# Designing a minibinder against a bacterial ureidoimidazoline decarboxylase

The target is bacterial 2-oxo-4-hydroxy-4-carboxy-5-ureidoimidazoline decarboxylase, an enzyme of uric acid breakdown.

Target sequence: MQHPMVSTLSIAKLNRMPKDDFIAAIAPVFEELDDPWIAERAWAAAPFRDIESLHRAMIAVIDRACKQDQLELLARQPDLEHRKGGLYFRRFSPEQQEAARSVNEGYKDKFGYPFLCFCKTSSATETLASMNRRLDNPSQLERITALAELSKITRERLDCLIEDQMPVVANAPAAVIQQQSIAAGR

The starting binder has 67 residues: MYKEEIRKLVEENDADSLVEEAKKFVKEHSSDKNDPAFQIAKELSKSKDLDKETIFFFARQLLRALD

Here is the predicted structure of the unmutated complex.
């Protein structure tokens, strides 16, 4: 079970942050360590309504980026063996793990980045089949395919990072806060 | 022709019609397998393996390839 490293982030808090704090909070979603250009450019679309609108703003930045920036982004991602501390990879048998490593080496040799898939609902057999099929893709198609998978991976990372829970409608004291600002009237 | 229809379908969030339009594109352009638009449309036409978010992502990429 994965625990959020920053357990108190919300969309409301993100909208109130200075730019640099926003970038620091969001950059890890895309593995942006040295030059957080996705988080930096996405900040211009603030304020965000919800997790979906935040994620869409970041994906729009990636969509508009040049090919080289997209390839470098993909190359920085953890491969299947290392993602989530190996959680998905441990579901593979030893034989399947070796096959996946072998295919991933060929994949990296051909495309320059690790094999990426969302995989949350896929069996090890289905994942291996996807790896072998995508190894045969033309490079341009595979870059687009990998970015689509990264979009799903990063949405999951955002869902874990941001606690944008349903409002507590019963006994919510929001009126007390507004009462101070309105009752002054002056 | 295809560009305007795909743009409309993306705006309408009509994933099923996007897949059908991609199938038409693939059938009519099957002789140009190296065209980026053809490659994207071919993947989009395989809707059985795609969720809606992925369908819309590929549709946006197809629009860019048709520009």
């Amino acid at each position: 079970m994965q625990h959020p490293m920053v357990s108190t982030l919300s969309i409301a808090k993100l909208n109130r942050m200075p730019k640099d704090d926003f970038i620091a909070a969001i950059a890890p979603v895309f593995e942006e360590l040295d030059d957080p250009w996705i988080a930096e450019r996405a900040w211009a679309a603030a304020p965000f309504r919800d997790i979906e609108s935040l994620h869409r703003a970041m994906i729009a930045v990636i969509d508009r980026a040049c090919k080289q920036d997209q390839l470098e982004l993909l190359a920085r991602q953890p491969d299947l063996e290392h993602r989530k501390g190996g959680l998905y990879f441990r579901r593979f048998s030893p034989e399947q793990q070796e096959a996946a490593r072998s295919v991933n080496e060929g994949y990296k040799d051909k495309f320059g980045y690790p094999f990426l898939c969302f995989c949350k609902t896929s069996s090890a057999t289905e994942t291996l089949a996807s790896m072998n099929r995508r190894l045969d893709n033309p490079s341009q198609l595979e870059r687009i395919t990998a970015l689509a998978e990264l979009s799903k991976i990063t949405r999951e990372r955002l869902d874990c990072l941001i606690e944008d829970q349903m409002p507590v409608v019963a006994n919510a004291p929001a009126a007390v806060i507004q009462q101070q600002s309105i009752a002054a009237g002056r | 022709m295809y560009k305007e229809e795909i743009r409309k379908l993306v705006e309408e969030n009509d994933a099923d019609s996007l897949v059908e339009e991609a199938k038409k594109f693939v059938k009519e352009h099957s002789s140009d397998k190296n065209d980026p638009a053809f490659q994207i449309a071919k993947e989009l036409s395989k809707s059985k393996d795609l969720d809606k978010e992925t369908i819309f992502f590929f549709a946006r990429q197809l629009l860019r390839a048709l520009d």

The site spans two helical stretches of the target, one bearing Ile59 and Asp63, the other running from Gln140 through Ile144 and Ala148 to Lys152. All structures and binding outcomes here are computed, and none has been measured. Every replacement is in the binder, and each variant is compared with the reference, the best design up to that point.

## Asparagine 34 to aspartate, glutamate 43 to alanine, threonine 54 to serine, glutamine 61 to alanine

With these replacements, the predicted complex seems more tightly bound. Ala43 still rests on target Leu141, and Ser54 keeps the hydrogen bond to target Lys152. Ala61 gives up a hydrogen bond to target Asp63 but stays against Ile144, while position 34 makes no steady contact either way. Trimming polar side chains beside hydrophobic ones may help, though no single change can be credited. This variant becomes the reference.

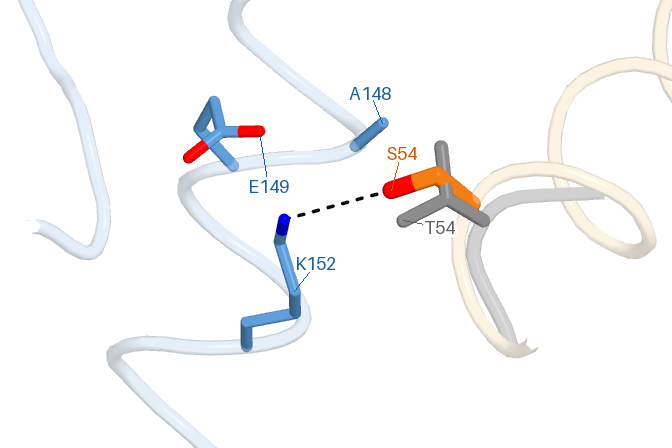
Threonine 54 to serine near target Ala148, Glu149 and Lys152, with the old side chain gray, the new one orange and target residues blue. Dashes in these pictures mark polar contacts in a single prediction; the text goes by what most predictions agree on, which may be fewer bonds.

## Aspartate 49 to proline, phenylalanine 58 to histidine

Relative to the reference, this pair raises the predicted affinity greatly. His58 loses phenylalanine's contact with target Ala148 but still covers Ile144 and Thr145, and adds a hydrogen bond to the threonine. Binder Glu53 also gains one, to target Ser151. A polar ring plausibly suits this partly polar patch, but Pro49, with no steady contact, could contribute by stiffening its loop. Both are carried forward.

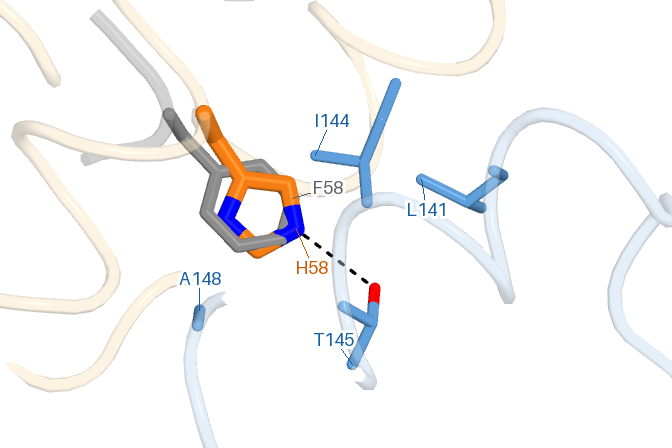
Phenylalanine 58 to histidine among target Leu141, Ile144, Thr145 and Ala148.

## Glutamine 39 to proline, alanine 43 to arginine, aspartate 51 to asparagine, alanine 61 to lysine

In short, the prediction is much worse. The variant cannot be placed reliably, so only its old contacts are informative. Proline may disturb helix 3 where Gln39 meets target Pro138, long charged chains replace the alanines against target Leu141 and Ile144, and Asn51 cannot form the salt bridge to target Lys152. The reference stands.

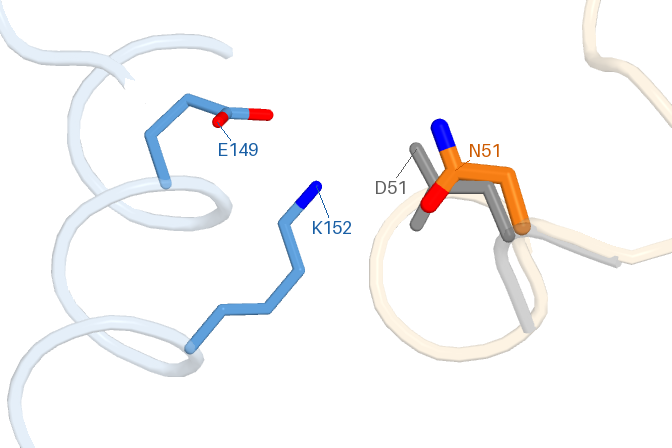
Aspartate 51 to asparagine near target Glu149 and Lys152, with the variant laid onto the reference pose.

## Aspartate 51 to asparagine, glutamate 53 to arginine

Evaluated together, these replacements hurt predicted binding badly. No dependable arrangement emerges. In the reference, the two acids form salt bridges with target Lys152 and Arg56, respectively. Removing both and adding a positive charge probably sets up repulsion, and the pair is dropped.

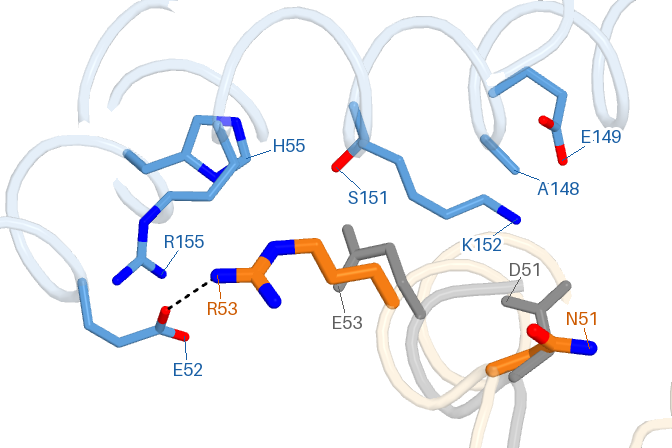
Glutamate 53 to arginine and aspartate 51 to asparagine near target His55, Glu149, Ser151, Lys152 and Arg155.

## Isoleucine 40 to alanine, arginine 60 to lysine

Per the model, this pair probably impairs recognition severely. The binder's position becomes uncertain. Alanine has less surface than Ile40 to offer target Ile144, and lysine keeps the charge but not the geometry of Arg60's salt bridge to target Asp63. Either could matter, and neither is kept.

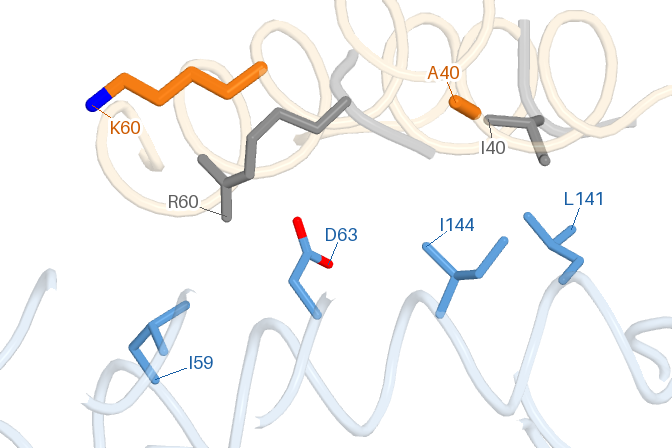
Arginine 60 to lysine and isoleucine 40 to alanine beside target Ile59, Asp63, Leu141 and Ile144.

## Glutamate 11 to glutamine, alanine 61 to leucine

With these two, the modelled complex seems far more loosely bound. It has no trustworthy geometry. Glu11 has no steady target contact, so suspicion falls on Leu61, which may crowd target Ile144 where alanine fits. The reference is unchanged.

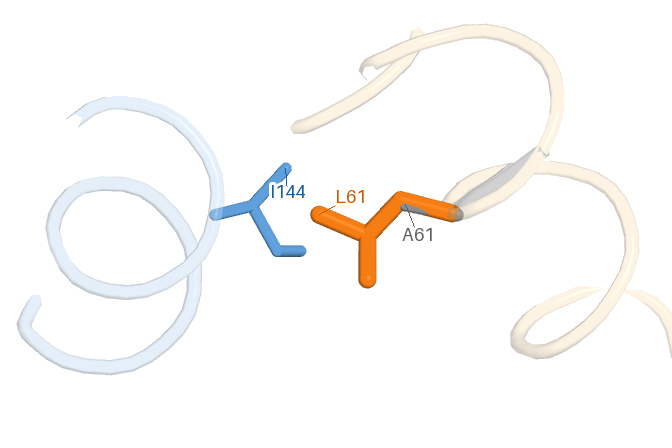
Alanine 61 to leucine beside target Ile144, with the variant superimposed on the reference pose.

## Lysine 3 to isoleucine, phenylalanine 57 to arginine, histidine 58 to phenylalanine, arginine 60 to glutamate

This set lowers the predicted affinity sharply. Arg57 forms a salt bridge with target Asp63 but loses phenylalanine's contacts with Leu147 and Ser151. Glu60 only grazes that aspartate, now with like charge. The hydrogen bonds from position 58 to target Thr145 and from Ser54 to target Lys152 disappear, and position 3 stays outside the interface. One new salt bridge apparently cannot cover these losses, and the set is discarded.

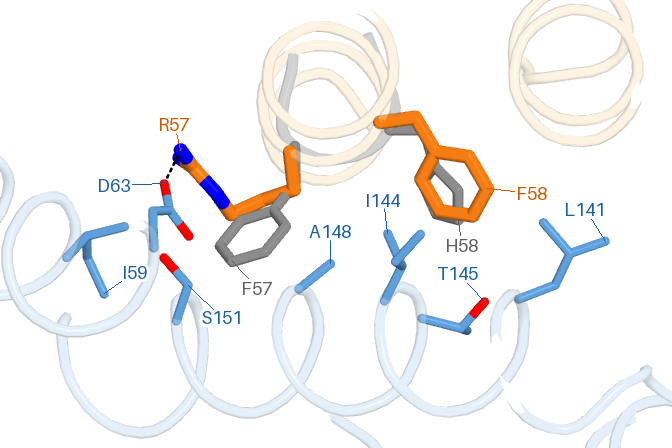
Phenylalanine 57 to arginine and histidine 58 to phenylalanine against target Ile59, Asp63, Ile144, Thr145 and Ala148.

## Asparagine 13 to glycine, aspartate 51 to arginine, phenylalanine 57 to tyrosine, alanine 61 to threonine

The computed verdict here is much worse. The model cannot settle on a complex. Asn13 has no steady contact to lose, but Arg51 would face target Lys152 with like charge, Tyr57 would bring a hydroxyl toward target Ile59 and Leu147, and Thr61 adds bulk beside target Ile144. The causes cannot be separated, and nothing is retained.

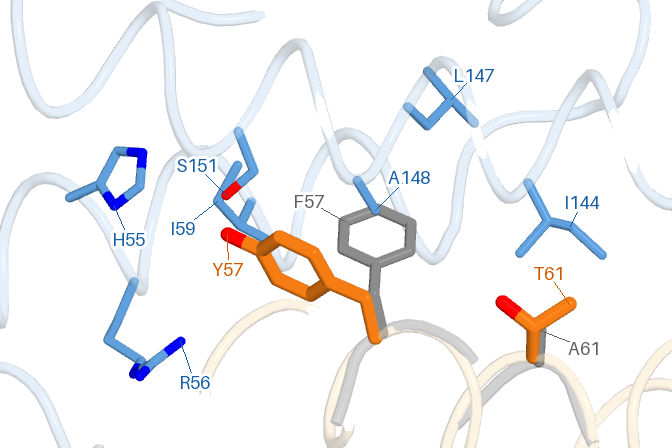
Phenylalanine 57 to tyrosine and alanine 61 to threonine near target Ile59, Ile144, Leu147 and Ala148, overlaid on the reference pose.

## Aspartate 51 to asparagine, phenylalanine 57 to leucine

On evaluation, this pair neither helps nor hurts predicted binding appreciably. Leu57 keeps the hydrophobic contacts with target Ile59, Leu147 and Ala148. Asn51 touches target Lys152 without a salt bridge, but also escapes the nearby like charge of target Glu149. Asn51 alone is therefore unlikely to explain the earlier setbacks that include it. The reference stays.

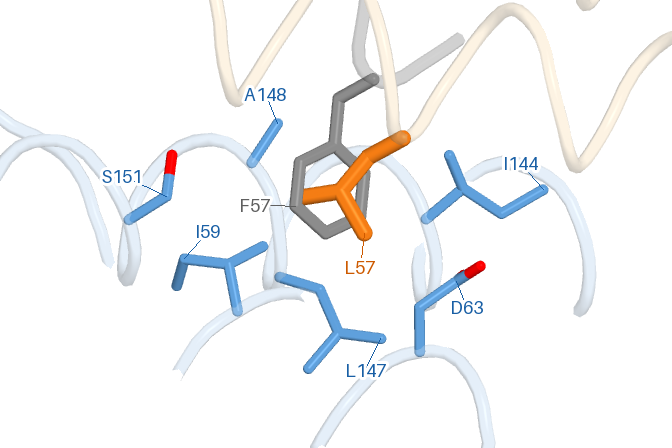
Phenylalanine 57 to leucine among target Ile59, Asp63, Leu147 and Ala148.

## Isoleucine 40 to threonine, glutamate 53 to histidine, histidine 58 to serine, alanine 61 to methionine

According to the model, these probably damage recognition heavily. No convincing placement is found. Three replacements surround target Ile144, shrinking positions 40 and 58 while enlarging 61, and His53 removes the acid that pairs with target Arg56. Disrupted packing is a reasonable guess, and the variant is set aside.

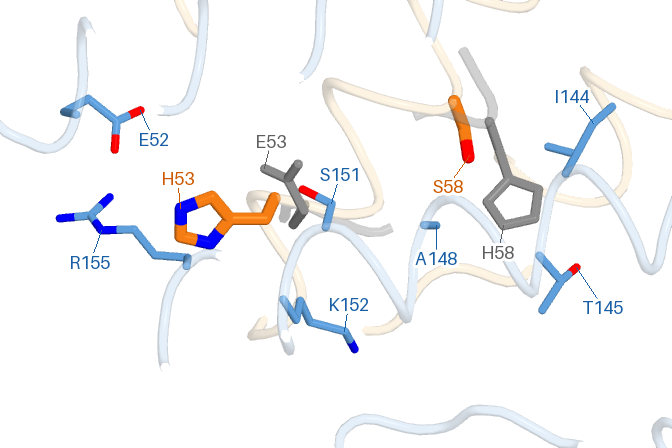
Glutamate 53 to histidine and histidine 58 to serine near target Ile144, Thr145, Ser151 and Lys152.

## Serine 47 to tyrosine, glutamate 53 to isoleucine

With this pair, the complex is predicted to be more tightly bound. Ile53 gives up glutamate's salt bridge to target Arg56 and hydrogen bond to Ser151, and lies across Ala148, Ser151 and Lys152. Tyr47 just brushes target Thr145, where serine has no steady contact. Nonpolar packing at 53 may outweigh exposed polar bonds, although the tyrosine could share the credit. This variant is the new reference.

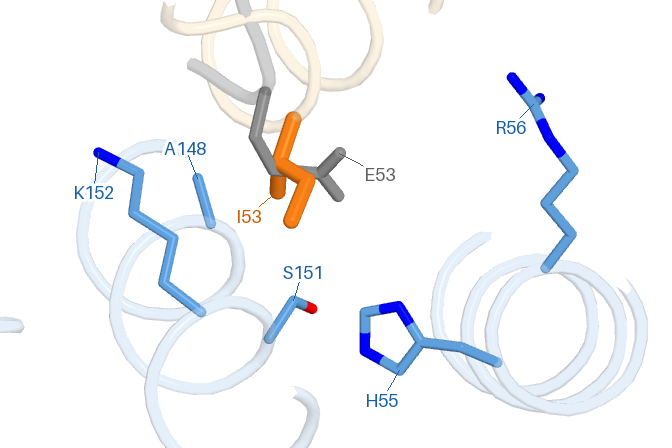
Glutamate 53 to isoleucine near target His55, Arg56, Ala148, Ser151 and Lys152.

## Valine 26 to alanine, isoleucine 55 to valine

Against the new reference, expected affinity is essentially neither raised nor lowered. Neither position holds a steady target contact before or after, and the binder seems to tolerate the trimming. The reference is kept.

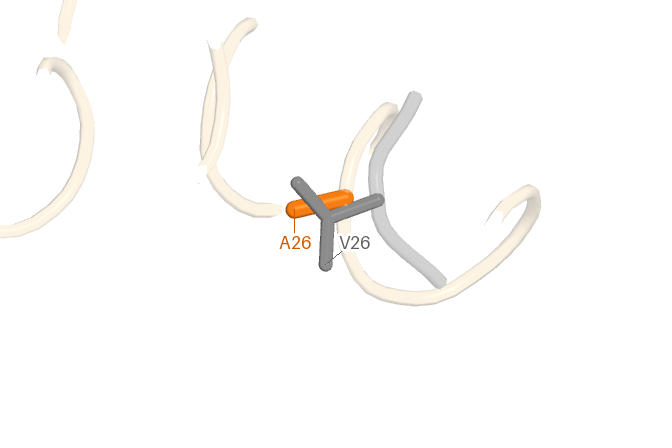
Valine 26 to alanine, with no target residue close enough to draw.

## Proline 36 to glutamine, aspartate 51 to phenylalanine

Summed up, the modelled result is far worse. The docking is unreliable. Pro36 only skims target Gln140 but may shape the start of helix 3, while Phe51 replaces the salt bridge to target Lys152 with a large ring in charged surroundings. Neither replacement goes forward.

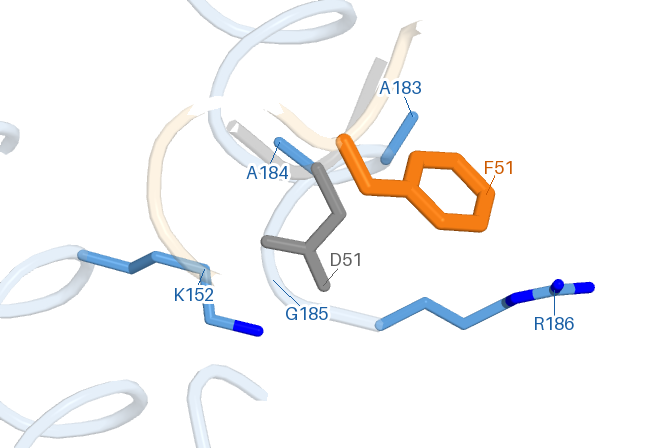
Aspartate 51 to phenylalanine near target Lys152 and Ala183 through Arg186.

## Alanine 43 to tyrosine, arginine 60 to tyrosine

When assessed, the two tyrosines hurt predicted binding. Tyr43 keeps target Leu141, reaches Thr145 and hydrogen bonds to Asn137. Tyr60 lies against target Ile59 and Asp63 but cannot make arginine's salt bridge, and binder Gln39 leaves target Pro138. These losses seem to outweigh the added contacts, so the reference holds.

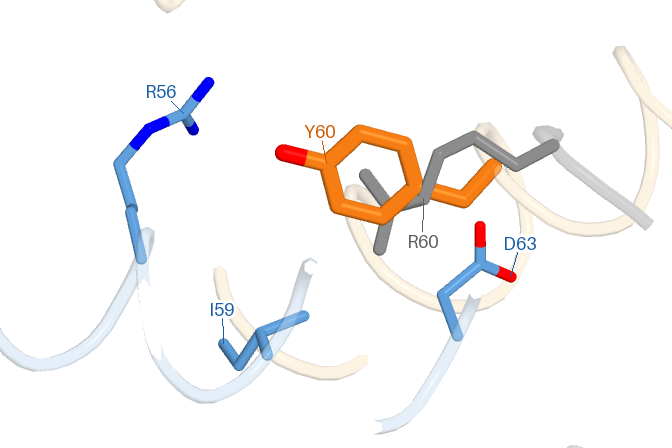
Arginine 60 to tyrosine beside target Arg56, Ile59 and Asp63.

## Glutamine 39 to glutamate, isoleucine 53 to glutamate, phenylalanine 57 to arginine, alanine 61 to tyrosine

The model suggests that these probably weaken recognition greatly. Glu39 stays on target Pro138, but Glu53 loses target Ala148. Arg57 leaves target Ile59 and bonds with Asp63 and Ser151, while Tyr61 hydrogen bonds to target Asp63 and Gln70. Binder Arg64 loses its salt bridge to Asp63. The new polar bonds may not repay placing a charge on a hydrophobic patch, and the variant is dropped.

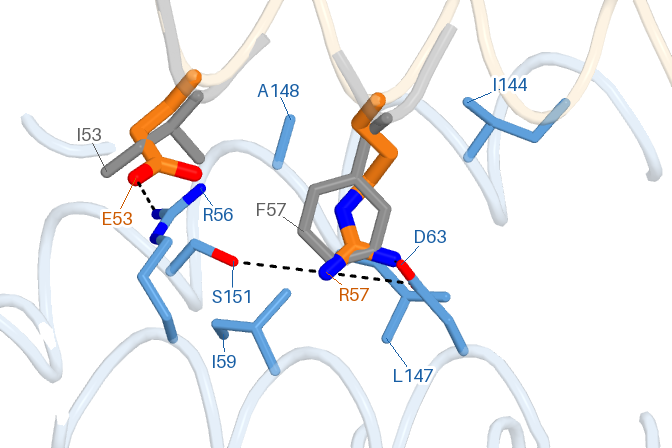
Phenylalanine 57 to arginine and isoleucine 53 to glutamate near target Ile59, Asp63, Leu147, Ala148 and Ser151.

## Isoleucine 40 to arginine, alanine 61 to valine

With these replacements, the computed complex seems much more loosely bound. Arg40 abandons target Ile144 for a hydrogen bond to Gln140. Val61 still touches Ile144, but the binder shifts and its Gln39 loses target Pro138. Altered packing around Ile144 is the likely cause, and the reference remains.

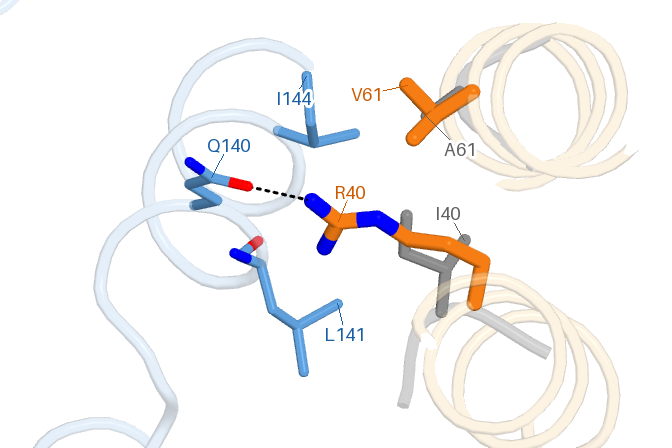
Isoleucine 40 to arginine and alanine 61 to valine around target Gln140, Leu141 and Ile144.

## The final design

The best design is the variant that introduces Tyr47 and Ile53, and it also carries Asp34, Ala43, Pro49, Ser54, His58 and Ala61. Its interface is modelled with confidence, and its predicted binding is far better than the starting binder's.

Final sequence: MYKEEIRKLVEENDADSLVEEAKKFVKEHSSDKDDPAFQIAKALSKYKPLDKISIFFHARALLRALD

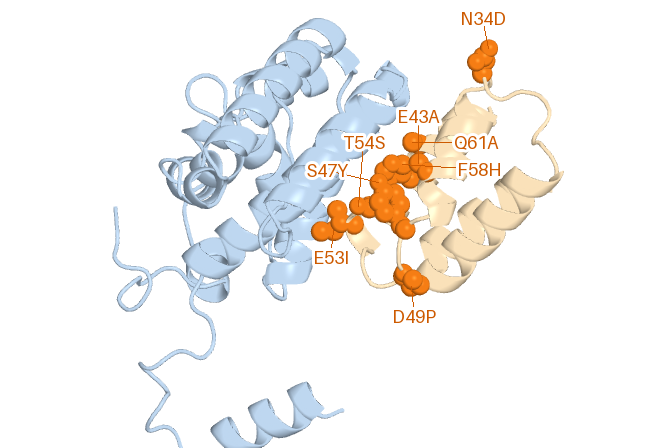
The final complex, with the target pale blue, the binder pale orange and side chains that differ from the start as orange spheres.

## What this target wants

The predictions favor a close hydrophobic fit around target Ile144, supplied by binder Ile40, Ala61 and His58, whose ring also hydrogen bonds to target Thr145. They favor phenylalanine or perhaps leucine at 57, against target Ile59, Leu147 and Ala148, with Ile53 extending the cover and a small Ala43 on target Leu141. At the edges, binder Arg60 and Arg64 pair with target Asp63, while binder Ser54 and Asp51 engage target Lys152, though asparagine can be tolerated at 51.

The predictions disfavor enlarging Ala61, replacing Ile40 or Arg60, putting arginine or tyrosine at 57, and placing positive charge at 51 or 53. Because the replacements always come in groups, these preferences are inferences from recurring patterns.